Scientist: An arginine stands out among the hydrophobic side chains at this site on our target, a bacterial anti-sigma factor antagonist.

The target sequence: MEITSRKMETNTIVSINGRLDAVSAPEFQNALLGLIDDGATMLLLDFDGVDYISSAGLRSILVVAKKLRSGQGELSVAMLHDTVKEVFEISGFSSILPIFDTVEAALS

The starting minibinder, 80 residues long: DSEEEELIKILLRLAKALLALFAEANGGRLNEQELKDFEAYVEQLLDFLREINGEFSEEIVEQFVREVEEILRRFLEENQ

Here is the predicted structure of the unmutated complex.
Amino acid sequence: MEITSRKMETNTIVSINGRLDAVSAPEFQNALLGLIDDGATMLLLDFDGVDYISSAGLRSILVVAKKLRSGQGELSVAMLHDTVKEVFEISGFSSILPIFDTVEAALS
Amino acid sequence: DSEEEELIKILLRLAKALLALFAEANGGRLNEQELKDFEAYVEQLLDFLREINGEFSEEIVEQFVREVEEILRRFLEENQ
């Protein structure tokens, strides 16, 4: 799994490529918690390159969302595709974090 | 109360649908660790919603946990 990030004003856009599963979830979680520790408060996850997510992956997203919420920040998600989009639609995540069709929509 | 009970029923329906979707992605079967990860996710989601809303009774939470465990037992019986 490859994780990259870039800052755009108040948002930090985090691009994820590959699978978000039990093997990759610790790396994902540690990378995002590190950004939060460094001062990021508004994280946008770009899922354009994510082709699979497991329950362990969903758990790691909850950990990050809770951390951001505790610091009055926000986690949001964009660019969901195919099966990953279906997982998010029935996961209950729409009740706890914003989900956008595109990165552009999330930034406006 | 009855609003909490309705929300729990909705969450249980979503949990069943999510479990089925994960199973389809893995050829109709999930191993023991994947089922544990699923159970942990669903319970952690409830915990997060409790922090946001702050009103789920302990009794409703215990009922939710028992019903999730029942969903998992039935899934294992049907897919053995």
């Amino acid at each position: 799994m490859e994780i990259t990030s870039r800052k755009m004003e108040t948002n930090t856009i985090v691009s994820i490529n590959g699978r978000l599963d039990a093997v990759s979830a610790p790396e994902f979680q540690n990378a995002l918690l590190g950004l939060i520790d460094d001062g990021a408060t508004m994280l946008l996850l770009d899922f354009d390159g994510v082709d699979y997510i497991s329950s362990a992956g969903l758990r790691s997203i909850l950990v990050v969302a809770k951390k951001l919420r505790s610091g009055q920040g926000e986690l949001s998600v964009a660019m969901l595709h195919d099966t990953v989009k279906e997982v998010f639609e029935i996961s209950g995540f729409s009740s706890i974090l914003p989900i956008f069709d595109t990165v552009e929509a999330a930034l406006s | 109360d009855s609003e909490e009970e309705e929300l729990i029923k909705i969450l249980l329906r979503l949990a069943k649908a999510l479990l089925a979707l994960f199973a389809e992605a893995n050829g109709g079967r999930l191993n023991e660790q994947e089922l544990k990860d699923f159970e942990a996710y669903v319970e952690q989601l409830l915990d997060f919603l409790r922090e946001i809303n702050g009103e789920f009774s302990e009794e409703i939470v215990e009922q939710f946990v028992r019903e999730v465990e029942e969903i998992l037992r039935r899934f294992l019986e049907e897919n053995q």

How do they meet?

Colleague: That arginine, target R59, faces the binder's second helix, while the first helix lies against target V87 and I90. Every structure and outcome here comes from prediction rather than measurement.

Scientist: What happens when the binder takes L to Y at position 14 and L to V at position 49?

Colleague: Computed binding goes up, and both replacements stay. On the first helix, Y14 keeps leucine's contact with target I90 and adds G92. On the second, the shorter V49 only grazes target I96. The ring's reach may help, but neither replacement is tried alone.

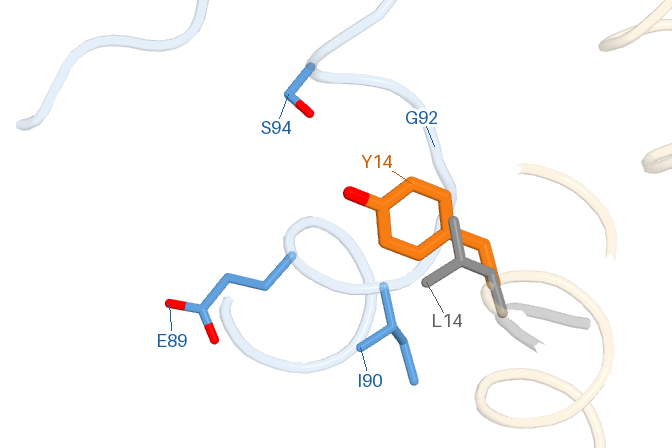
L to Y at position 14 near target I90 and G92, with the old side chain gray, the new one orange and target residues blue. Dashes in these pictures mark polar contacts in a single prediction; the description keeps to bonds found in a majority of the models.

Scientist: And F to Y at position 38, in the second helix?

Colleague: It is predicted to diminish binding sharply. Either ring just brushes target S55, but binder A17 loses target I90, and binder L45 loses G92 and I96. The added hydroxyl may shift the helices.

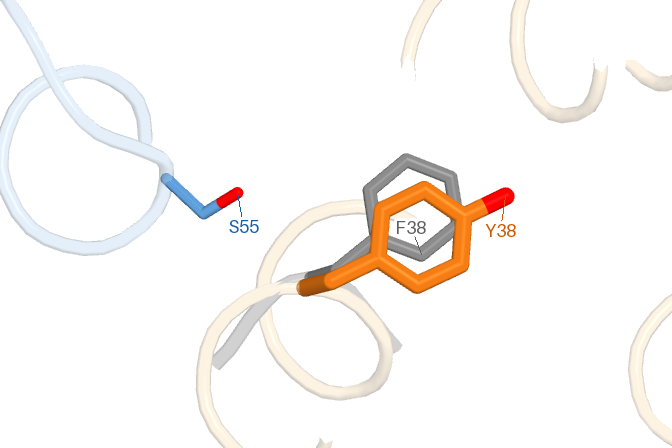
F to Y at position 38, beside target S55.

Scientist: What about A to L at position 25, in the first helix?

Colleague: That is expected to help, and it carries forward. Alanine has no consistent target contact, whereas leucine reaches target T83, probably extending the buried surface.

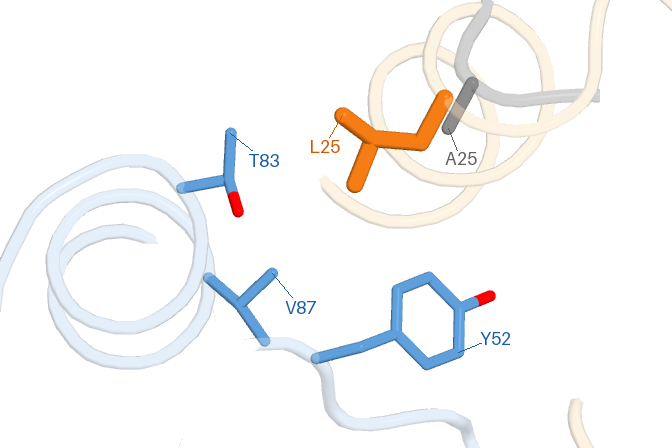
A to L at position 25, with target Y52, T83 and V87.

Scientist: Suppose we combine L to F at position 18, F to A at position 22, L to F at position 25 and F to L at position 38?

Colleague: The variant badly underperforms in silico, with no reliable placement on the target. In the best design so far, binder F22 nestles against target S54, S55, L58 and V87, while binder L18 meets L58, I90 and S91. Losing the F22 ring could leave a cavity, though any of the replacements may contribute.

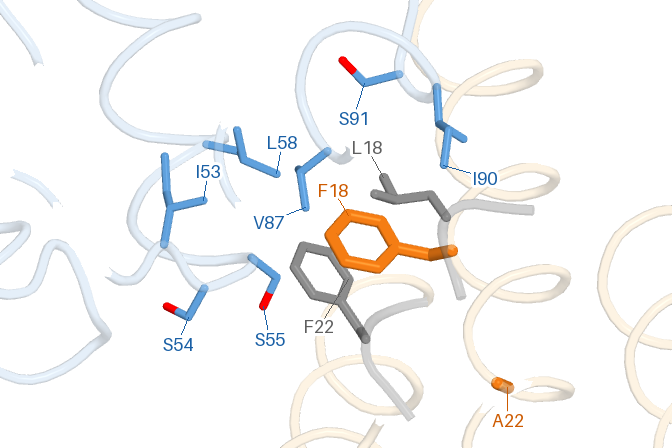
L to F at position 18 and F to A at position 22, near target S55, L58, V87 and I90.

Scientist: How about Y to L at position 41 with I to V at position 52, both in the second helix?

Colleague: The predicted effect is strongly negative. Binder Y41 touches target L58, R59, L62 and F93 and hydrogen-bonds to the S91 backbone. Leucine gains S55 but gives up L62, F93 and that bond. Binder V52 loses target I96 and only skims R69. Either shortening could be costly.

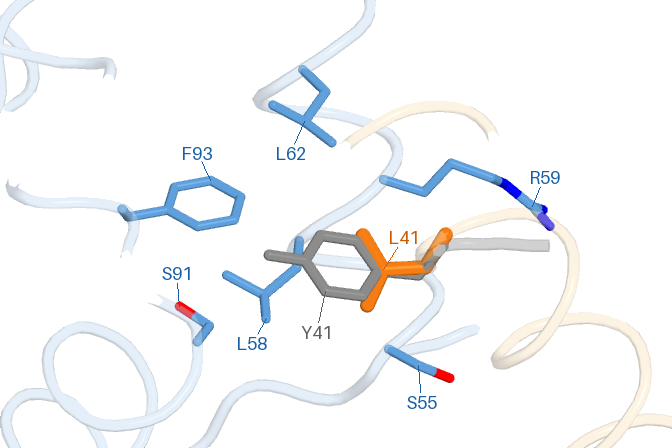
Y to L at position 41, among target L58, R59, L62, S91 and F93.

Scientist: What of N to L at position 26 and D to I at position 37?

Colleague: Computed binding goes far down, and the pose becomes uncertain. Binder N26 hydrogen-bonds to target Y52, and binder D37 forms a salt bridge with target R59. Hydrocarbon side chains can do neither, which may explain the drop.

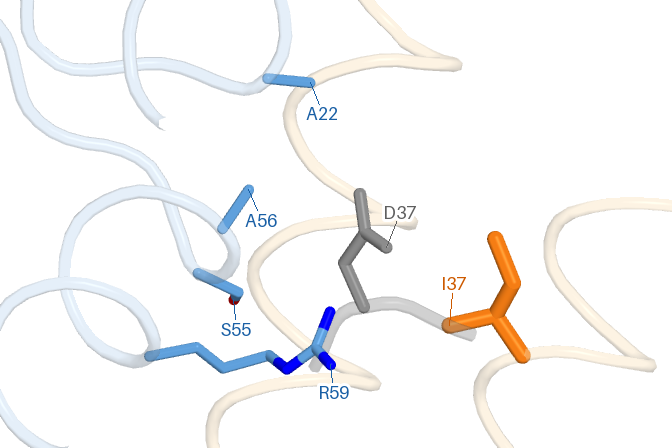
D to I at position 37, overlaid on the earlier pose near target S55, A56 and R59.

Scientist: And F to L at position 22 by itself?

Colleague: It is expected to hurt severely, and no dependable complex emerges. Leucine is hydrophobic too, so the hollow by target S55, L58 and V87 seems to need phenylalanine's size and flat shape.

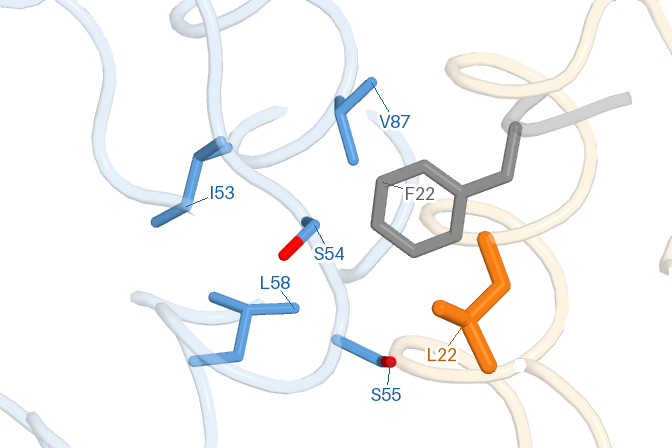
F to L at position 22, with target S54, S55, L58 and V87.

Scientist: Take L to G at position 18, N to D at position 26, L to F at position 45 and E to M at position 51. What then?

Colleague: Together they are predicted to diminish binding greatly, leaving the docking unresolved. Glycine removes a packing side chain and can weaken a helix, and aspartate puts a charge beside target Y52. Binder F45 adds bulk near target L62, while M51 cannot keep the salt bridge to target K66. Their effects cannot be separated.

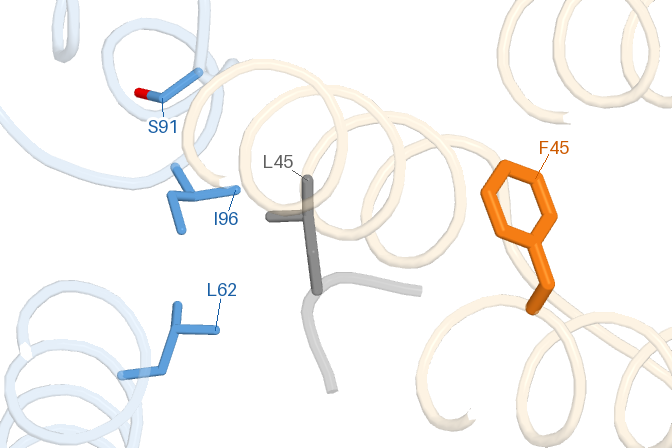
L to F at position 45, overlaid on the earlier pose near target L62, S91 and I96.

Scientist: What does L to W at position 18 do alone?

Colleague: Computed binding goes down steeply. Tryptophan reaches target S54, S55 and V87 and even hydrogen-bonds to S55, but binder F22 loses S55, L58 and V87. The larger ring apparently displaces its neighbor, so new contacts can be a poor trade.

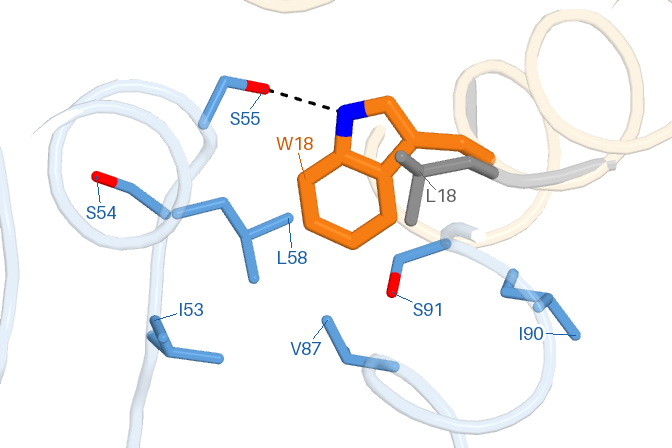
L to W at position 18, among target S54, S55, L58, V87 and I90.

Scientist: And L to P at position 21?

Colleague: It underperforms heavily in silico, without a trustworthy pose. Leucine rests against target E86, V87 and I90. Proline lacks both that reach and a backbone amide hydrogen, so it probably distorts the first helix as well.

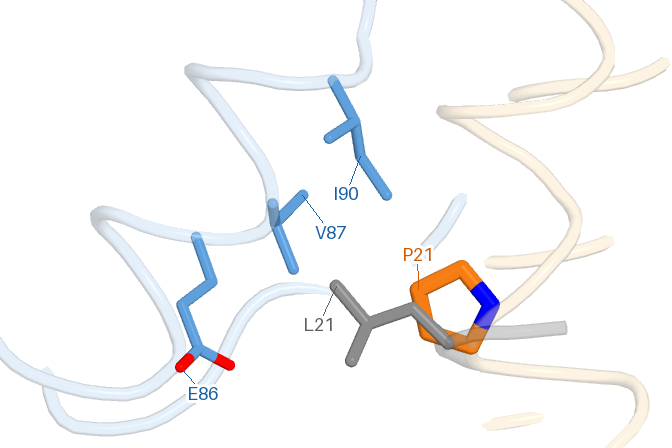
L to P at position 21, overlaid on the earlier pose by target E86, V87 and I90.

Scientist: How does Y to M at position 41 fare with Q to A at position 44?

Colleague: The predicted effect is positive, making this the best design so far. Binder M41 lies along target S55, L58, R59 and L62, and binder A44 trades glutamine's hydrogen bond to R59 for contact with L62. Binder F48 also gains target L97. Tyrosine's bond to target S91 is thus dispensable here. Flexible methionine may fit better than branched leucine, though their accompanying replacements differ.

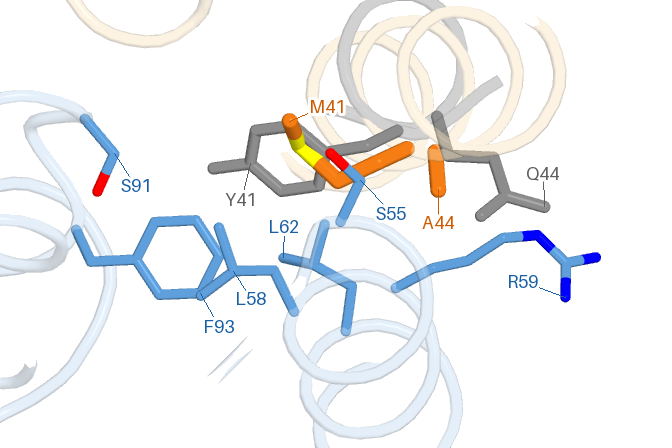
Y to M at position 41 and Q to A at position 44, near target L58, R59 and L62.

Scientist: What about F to W at position 22 with D to N at position 37?

Colleague: The pair is expected to hurt a great deal, and the binder's placement is in doubt. Tryptophan may be too large for the hollow by target L58 and V87. Binder D37 by now touches only target A56, although removing its charge could still matter.

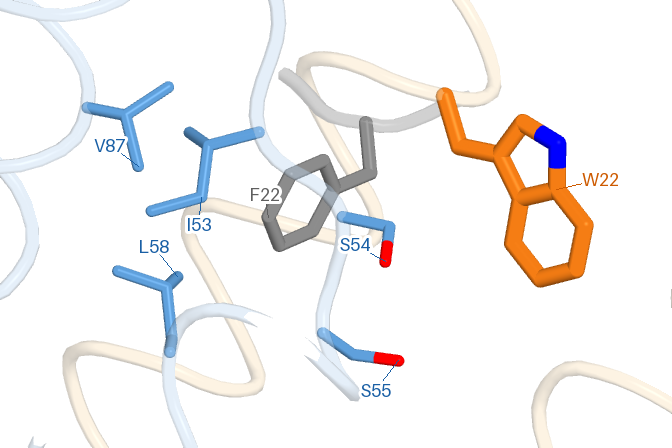
F to W at position 22, with target S54, S55, L58 and V87.

Scientist: And A to I at position 44 with F to S at position 48?

Colleague: Computed binding goes down drastically, with no convincing arrangement of the chains. Binder F48 spans target L62, A65, K66, R69, I96 and L97, a surface that small, polar serine cannot cover. Isoleucine might also crowd target L62.

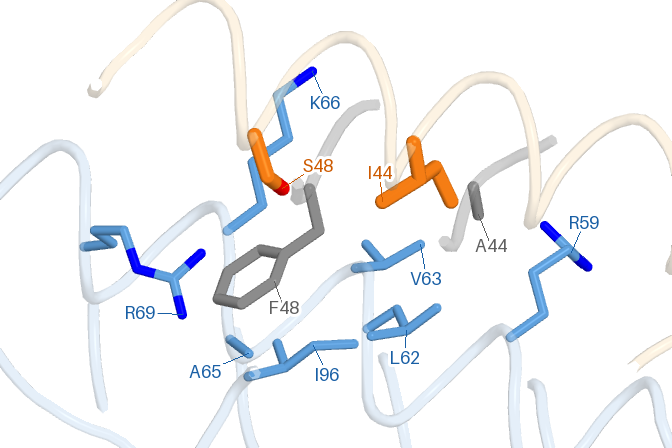
F to S at position 48 and A to I at position 44, near target L62, K66, R69 and I96.

Scientist: Consider Y to Q at position 14, A to L at position 23, N to S at position 31 and L to Y at position 45. How does that go?

Colleague: This variant outperforms the best design so far in silico and takes its place. Binder Y45 leaves leucine's spot by target L62 to lie against G92, F93 and I96, hydrogen-bonding to the G92 backbone. Binder Q14 swaps ring packing for a hydrogen bond to the target S91 backbone. Binder L23 and S31 have no stable target contact. Satisfying the backbone around that target loop plausibly helps, but the credit belongs to the set.

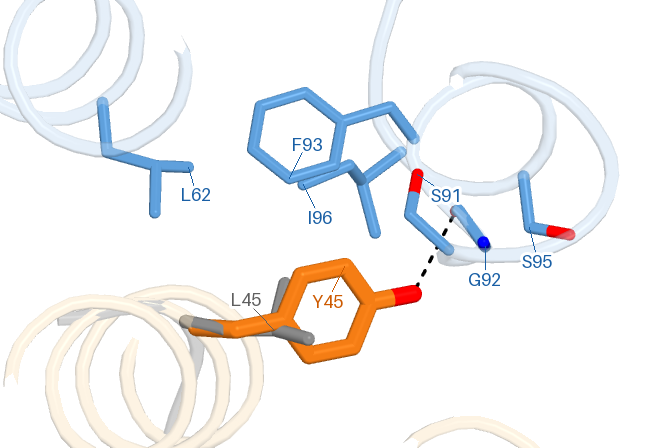
L to Y at position 45, near target L62, G92, F93 and I96.

Scientist: What about K to R at position 16 and L to V at position 72?

Colleague: The predicted effect is neutral, so neither is kept. These conservative replacements, in the first and third helices, make no lasting target contact before or after.

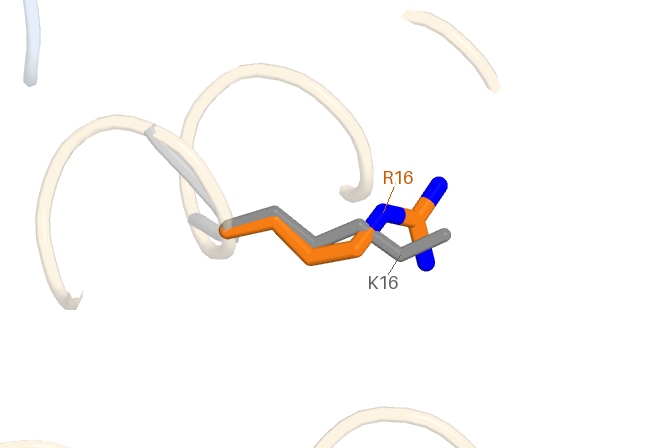
K to R at position 16, with no target residue near enough to draw.

Scientist: And Q to Y at position 14 with E to Q at position 34?

Colleague: They are predicted to diminish binding substantially. Binder Y14 gives up the hydrogen bond to target S91 and scarcely reaches I90, while binder E51 loses its salt bridge to target K66. Position 34 has no regular target contact either way. Tyrosine at 14 belongs to an earlier gain, so its value may depend on neighbors such as binder Y45.

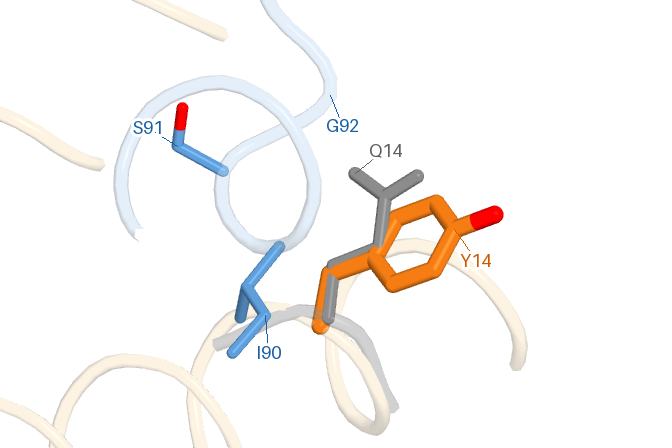
Q to Y at position 14, beside target I90, S91 and G92.

Scientist: How about L to I at position 7 and E to A at position 78?

Colleague: Computed binding stays about level, and neither is adopted. Both sit off the interface, in the first and third helices, though binder Q14 settles against target S91.

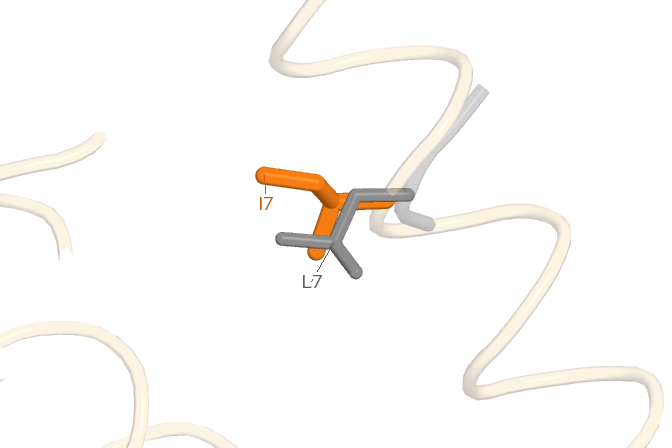
L to I at position 7, with no target residue near enough to draw.

Scientist: Which design comes out best overall?

Colleague: The one that introduces Q14 and Y45. It is predicted to bind far better than the start, with a confidently modelled interface.

Its sequence: DSEEEELIKILLRQAKALLALFLELNGGRLSEQELKDFEAMVEAYLDFVREINGEFSEEIVEQFVREVEEILRRFLEENQ

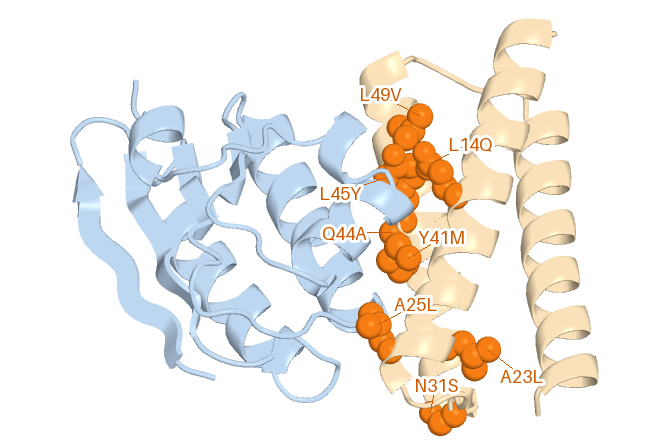
The final complex, with the target pale blue, the binder pale orange and side chains that differ from the start as orange spheres.

Scientist: So what does this target want from a binder?

Colleague: The predictions favor well-fitted hydrophobic side chains on two helices. On the first, that means phenylalanine at 22 against target L58 and V87, with leucines at 18, 21 and 25 along I90, V87 and T83. On the second, it means methionine at 41 by target R59, a small residue at 44, phenylalanine at 48 across L62 and I96, and isoleucine at 52. The favored design adds polar partners: binder Q14 and Y45 for the target S91 and G92 backbone, binder N26 for target Y52, and binder E51 for target K66.

The clearest things to avoid are leucine at 22, tryptophan at 18, proline at 21 and tyrosine at 38. Shrinking F48 or making N26 and D37 hydrophobic also looks unfavorable, though that evidence comes from combined replacements.